# Side-chain changes in a nanobody directed at a GntR family regulator

The target was a GntR family transcriptional regulator from Planococcaceae.

Target sequence: MDGEKPIYLQIAEWLEKEIIDGTLKADDKVYSQYQLAELFTINPATAGKGLTILLDAELIYKKRGLGTFVSPDAREKLLEKRRGLTLRRIIRELLDEAHLLGIEEQQLFQLIQSEGKGGA

Starting nanobody, numbered sequentially rather than by an antibody scheme: EVQLQASGGGLVQAGGSLRLSCAASGSNFNIVSSAWYRQSPGKERELVAKSNKIIIIYADSVKGRFTISNDAAKNTVDLQMNSLKPEDTAVYYCNAYPLIYPPPGDYLLEVWGQGTQVTVSS

Modelled complex:
């Protein structure tokens, strides 16, 4: 699957991980398209597409004449996005297991409520 | 396809030194970035040091004491740890992002090595 993705999407995902893990912090200068081209051995136009994805998502911003920088809220946005994706995946796994075990949807809802009230 | 092998952990007295080594093996890849992480009991895994052609980053807690270095010809990344403290006790993991070439196509893959225990006695 990953080998089927265009390299610029893979670069965008890599940049998101650099923000999440703290390598690139709020207001840090981000790699230029030329630095990315060097790192990934690709042409700068392709690297620029990866940066544009983060610019469009407002994860990075431009300062005129100074380059591109990590947005102050970028890490928070990315963590919230990942929590949503992780929860959705876990819910799918839960639904698949319930289906395998013959647990009907209403029974599943009651189990979920019971587990939540166990914490409350 | 690409595998990482970490080594060099052990038991050392506070103030001592250790050198961790991480060797990458496989075919048709170039390492884009490499890193060392650590995890202490009851804590989340944290970045210790990261290196690529452009930047070198250290966690504040290890700056001036730890040095990351690379040998591109041997595909190794080492972590020299000096002036060790009991708080450096953890399982250390190496991590890398190889760019893998055809076939079936270029792709970036995150790879983790197995952990190596570092224990610093007071």

All structures and binding effects were predicted by computation, and none was measured.

1. The first trial concerned I54→Y/E110→R, and predicted binding worsened greatly. In the starting binder, I54 in CDR2 lay against target Y31, Q35 and L39, while E110 in CDR3 only grazed target K17. The variant could not be placed reliably on the target, so its contacts offered no explanation, and neither change could be blamed individually. The starting design remained the parent sequence.

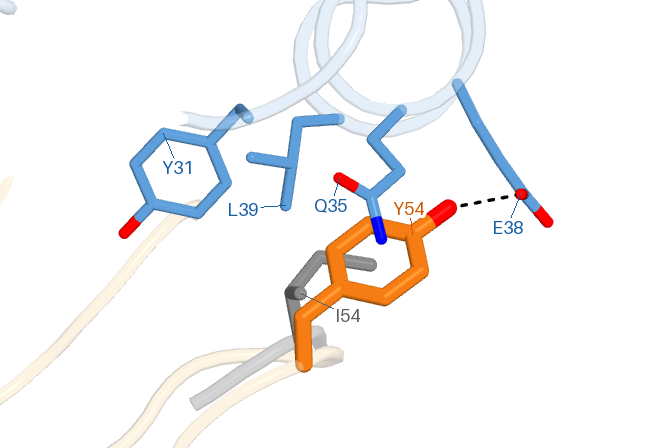
The I54→Y change, with the old side chain in gray, the new one in orange, and target Y31, Q35, E38 and L39 in blue. Only one of the repeated predictions is pictured each time, with dashes for its possible hydrogen bonds; some don't hold up in repeat predictions, and the text doesn't count them.

2. With I54→K/Y97→R/L108→I included, the binder was predicted to fall far short of the parent sequence. Binder Y97 had rested on target W14, and binder L108 had touched target W14 and F40 while hydrogen bonding through its backbone to target Q10. No dependable pose emerged for the variant. Placing positive charges at packing positions 54 and 97 may have been costly, although the changes were not separated here. All were discarded.

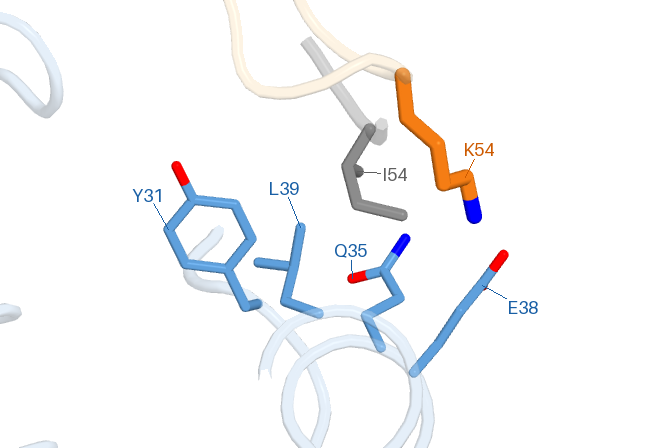
The I54→K change, with the variant laid onto the earlier design's pose, beside target Y31, Q35, E38 and L39.

3. Y97→R, applied alone, yielded a much looser predicted binder and was rejected. The tyrosine had packed against target W14, whereas the arginine variant had no well-defined binding mode. This change was therefore damaging enough to account for the preceding result, without clearing its companions there. A flexible, charged side chain was presumably a poor substitute for a ring beside this tryptophan.

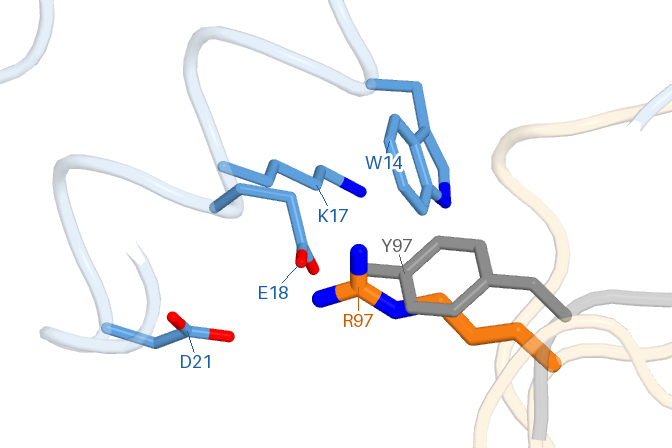
The Y97→R change, shown with target W14, K17, E18 and D21.

4. The I54→F variant's computed affinity rose above that of the parent sequence. Phenylalanine kept the isoleucine's contacts with target Y31, Q35 and L39 and also reached E38, against which neighbouring binder K53 now packed and formed a salt bridge. The broad ring probably covered this part of the target more fully than a branched aliphatic group could. The change was carried forward.

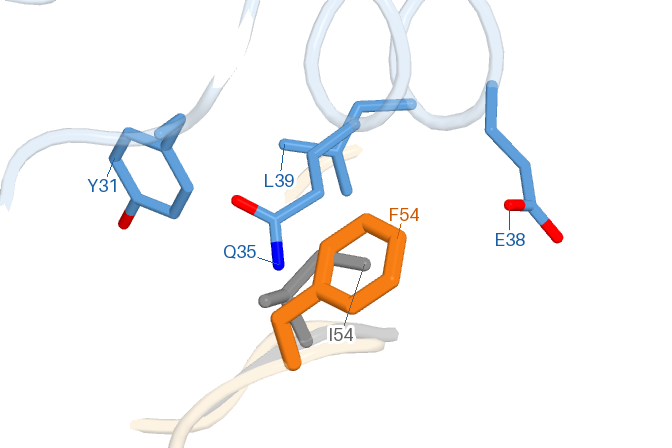
The I54→F change among target Y31, Q35, E38 and L39.

5. I57→V/P104→E was favorable for predicted binding. Binder V57 lay against target T23, as the isoleucine had, and position 104 made no persistent contact as either proline or glutamate. The contacts thus did not explain the gain or show which change produced it. Both entered the parent sequence.

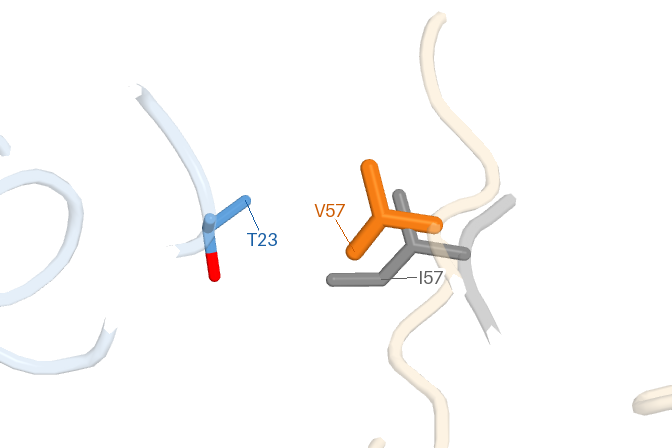
The I57→V change next to target T23.

6. The next change examined was Y107→T, and modelled binding held. Binder Y107 had leaned on target G3, whereas the smaller threonine only brushed target Q10, to which the backbone of binder D106 gained a hydrogen bond. The loss and the gain may have offset each other, or both may have mattered little. Tyrosine was retained.

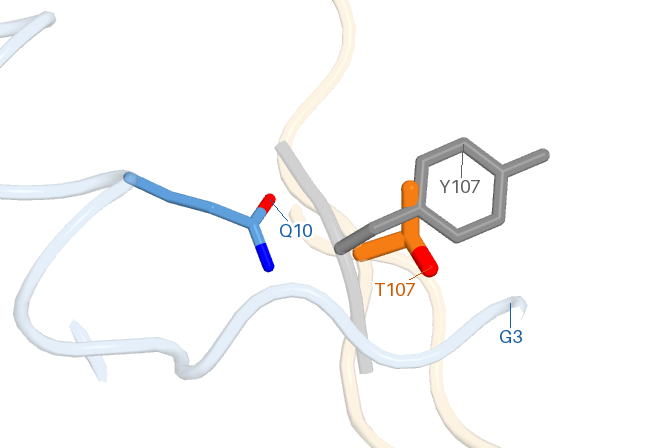
The Y107→T change, shown with target G3 and Q10.

7. When it carried V32→I, the binder was expected to track the parent sequence closely. Either side chain at this CDR1 position sat against target L39 and F40. Nearby, binder N52 lost its contact with target L39, and binder F54 recovered one with target Y31 that had lapsed in the parent sequence. The site apparently accommodated an extra carbon without rewarding it, and the change was not adopted.

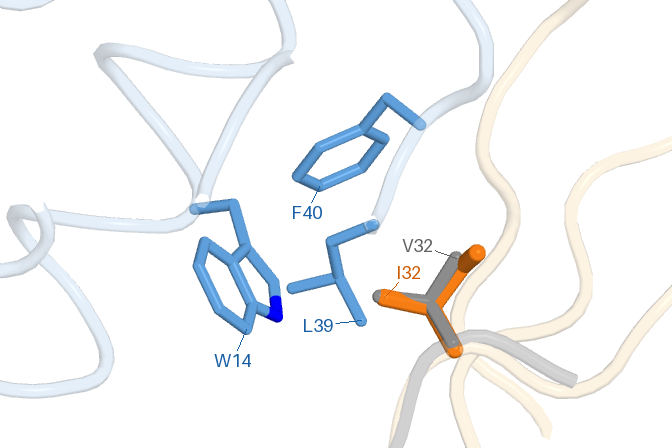
The V32→I change near target W14, L39 and F40.

8. I55→V/Y97→W/L99→I, introduced together, gave a binder predicted to be about equivalent to the parent sequence. Binder V55 still touched target Y31, W97 added target K17 to the existing W14 contact, and I99 reached target I7 as well as F40. Hydrogen bonds appeared from binder N30 to target T41 and from binder Y101 to the backbone of target F40, while that between binder Y37 and target D21 disappeared. Each change preserved aliphatic or aromatic character, which may explain the tolerance. None was kept.

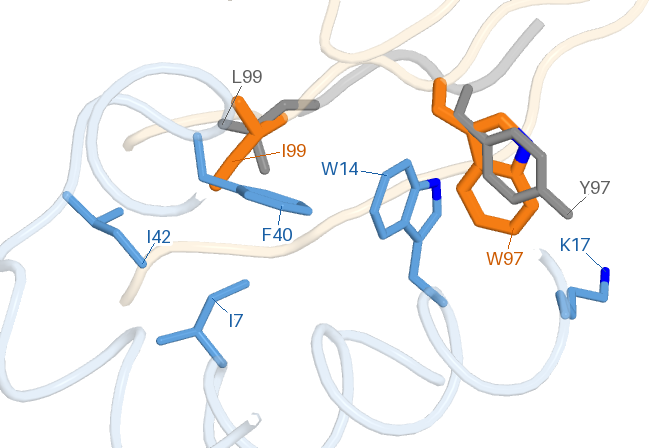
The L99→I and Y97→W changes, with target I7, W14, K17, F40 and I42.

9. The predicted affinity of the I55→R/G105→P variant stayed roughly level with that of the parent sequence. Binder I55 had contacted target Y31, but the arginine lay against target L24 and hydrogen bonded to the backbone of target K29. Position 105 had no lasting contact before or after, and binder L108 gained packing with target Q10. The new interactions may merely have replaced the old, or the rigid proline may have masked a benefit. The parent sequence was unchanged.

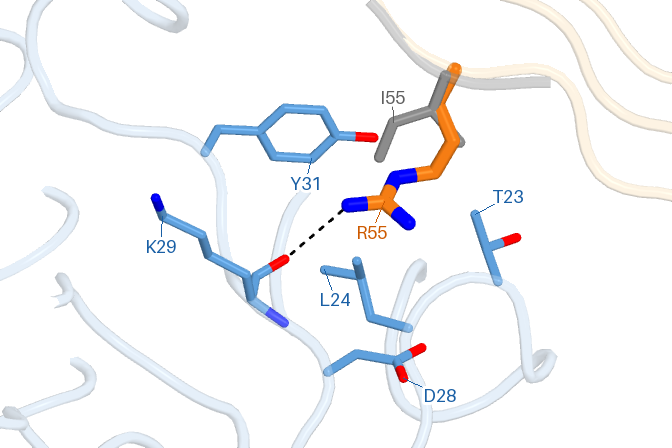
The I55→R change beside target T23, L24, D28, K29 and Y31.

10. F54→L/Y97→M/L99→Y was strongly unfavorable for computed binding. Binder L54 touched target Y31 and Q35 but lacked the phenylalanine's contacts with E38 and L39, and binder M97 scarcely reached target W14. Binder Y99 spread from target F40 onto I7 and I42, and binder N30 gained hydrogen bonds to target T41 and the L39 backbone, but these did not compensate. Removal of the rings at 54 and 97 was a plausible cause, although the bulk of Y99 could not be excluded. The variant was set aside.

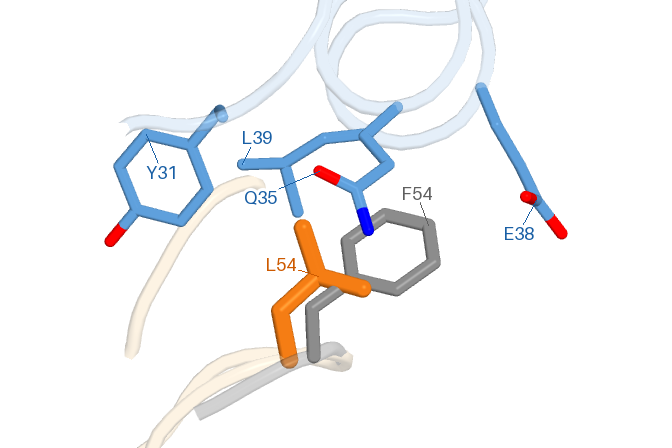
The F54→L change among target Y31, Q35, E38 and L39.

11. For K50→Y/I55→F, the predicted consequence was weaker binding. Binder K50 had formed salt bridges with target E18 and D21 and a hydrogen bond with T23. Tyrosine hydrogen bonded to target E18 and Y31 but, being neutral, could not replace the charge pairing. Binder F55 kept the contact with target Y31 and added T23. Loss of the positive charge beside these carboxylates seemed the likelier cause, though neither change was tested alone. Neither was retained.

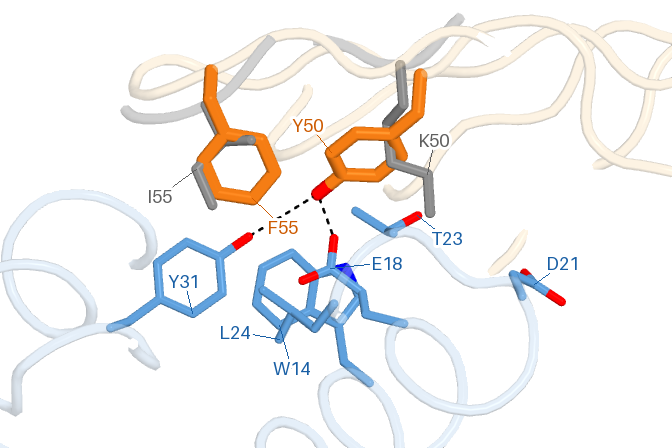
The K50→Y and I55→F changes, with target W14, E18, D21, T23, L24 and Y31.

12. With Y97→W as its only change, the binder was predicted to perform much like the parent sequence. As in trial 8, the tryptophan preserved the packing against target W14 and extended to K17. Set against the arginine and methionine variants, this suggested that a ring suited the position but that enlarging it added little. The change was not carried forward.

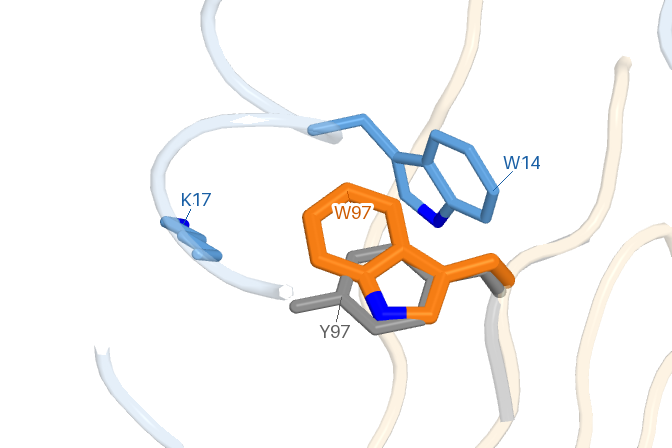
The Y97→W change beside target W14 and K17.

13. N30→R/I55→R/Y97→H, applied to the parent sequence, yielded a tighter predicted binder. Binder N30 had lacked a stable contact, whereas R30 hydrogen bonded to target T41 and the backbone of L39. Binder R55 again met target L24 and the K29 backbone, but this time it also kept the Y31 contact and formed a salt bridge with target D28. Binder H97, still a ring, exchanged packing against target W14 for a hydrogen bond to it and touched F40. The backbones of binder G105 and Y107 also gained hydrogen bonds to target Q10. Better polar complementarity probably contributed, but no single change could be credited, particularly as R55 had brought no net gain in trial 9. All three were carried forward.

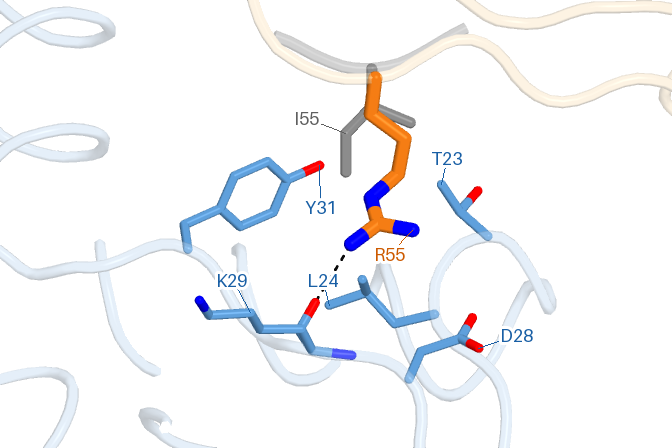
The I55→R change, shown with target T23, L24, D28, K29 and Y31.

14. The G105→E/L108→I variant's modelled affinity remained near that of the parent sequence. Binder E105 lost the glycine's backbone hydrogen bond to target Q10 and only skimmed target E4. Binder I108 kept the leucine's contacts with target Q10 and W14, traded E13 for I11 and F40, and made its own backbone hydrogen bond to Q10. The loop appeared to redistribute its contacts without net benefit, and the changes were not adopted.

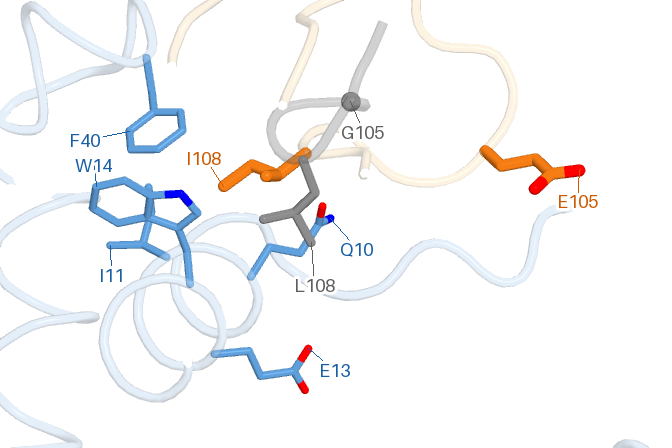
The L108→I and G105→E changes, with target Q10, I11, E13, W14 and F40.

15. F54→M was unfavorable for predicted binding. Methionine still reached target Y31, Q35 and E38 but lost L39. Binder K53 shifted its packing from target E38 to L39, and the backbone bond from binder G105 to target Q10 was lost. Together with trial 4, this isolated change suggested that a flat, rigid ring fitted the patch better than a non-aromatic hydrophobic chain. Phenylalanine was retained.

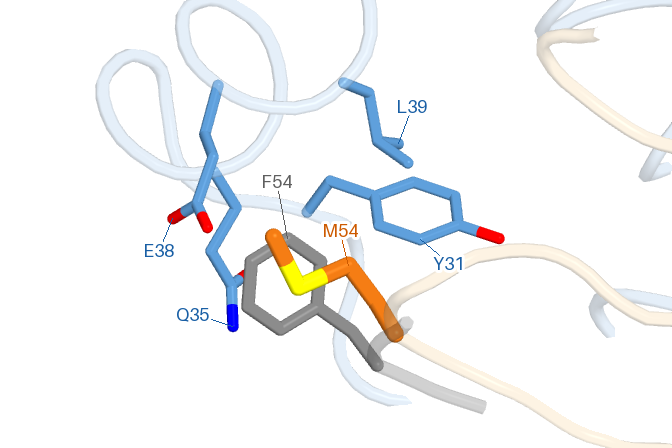
The F54→M change among target Y31, Q35, E38 and L39.

16. In the case of L99→V, computed binding worsened. Binder L99 had packed against target F40, which the shorter valine hardly touched. Binder Y107 also lost its packing with target Q10 and F40, although it gained hydrogen bonds to the backbone of F40 and T41. Because isoleucine, also β-branched, had been tolerated among the changes of trial 8, insufficient reach was a likelier explanation than branching. Leucine was kept.

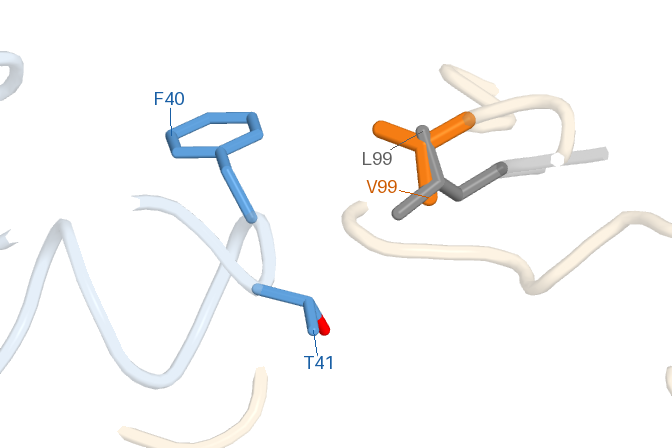
The L99→V change next to target F40 and T41.

The best design overall was that of trial 13, which carried N30→R/I54→F/I55→R/I57→V/Y97→H/P104→E. It was predicted to bind far better than the starting nanobody, and its interface was modelled with confidence.

Final sequence: EVQLQASGGGLVQAGGSLRLSCAASGSNFRIVSSAWYRQSPGKERELVAKSNKFRIVYADSVKGRFTISNDAAKNTVDLQMNSLKPEDTAVYYCNAHPLIYPPEGDYLLEVWGQGTQVTVSS

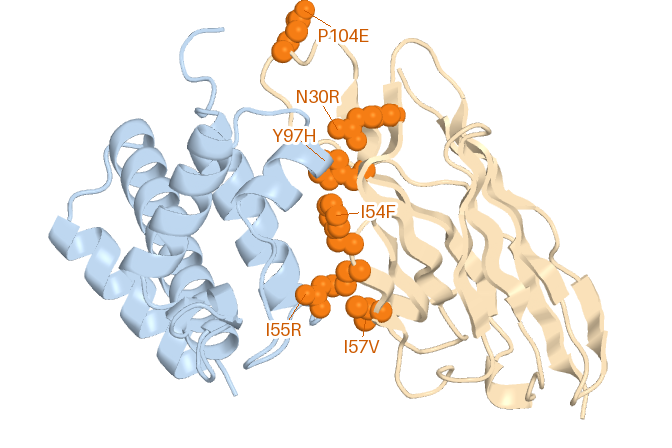
The whole final complex, with the target in pale blue, the binder in pale orange, and the side chains that differ from the start as orange spheres.

Taken together, the predictions favored a binder that covered the target's exposed aromatic and aliphatic residues and paired with the charges around them. The clearest preference was for phenylalanine at binder position 54, spanning target Y31, Q35, E38 and L39. Position 97 favored a ring beside target W14, whether tyrosine, tryptophan or histidine. Position 99 favored a leucine-sized side chain able to reach target F40, and valine or isoleucine served equally at position 32. Around this core, binder K50 paired with target E18 and D21, binder K53 with target E38 and binder R55 with target D28, while binder R30 bonded to target T41 and the CDR3 backbone to target Q10. The support for R30, R55 and H97, like that for V57 and E104, came only from combined changes.

The predictions disfavored arginine at binder position 97, methionine at 54 and valine at 99. Less directly, they argued against removing the charge at 50, placing methionine at 97, or placing leucine, lysine or even the aromatic tyrosine at 54. Additional contacts alone often left predicted binding unchanged, and they did not rescue variants that gave up the central packing or charge pairing.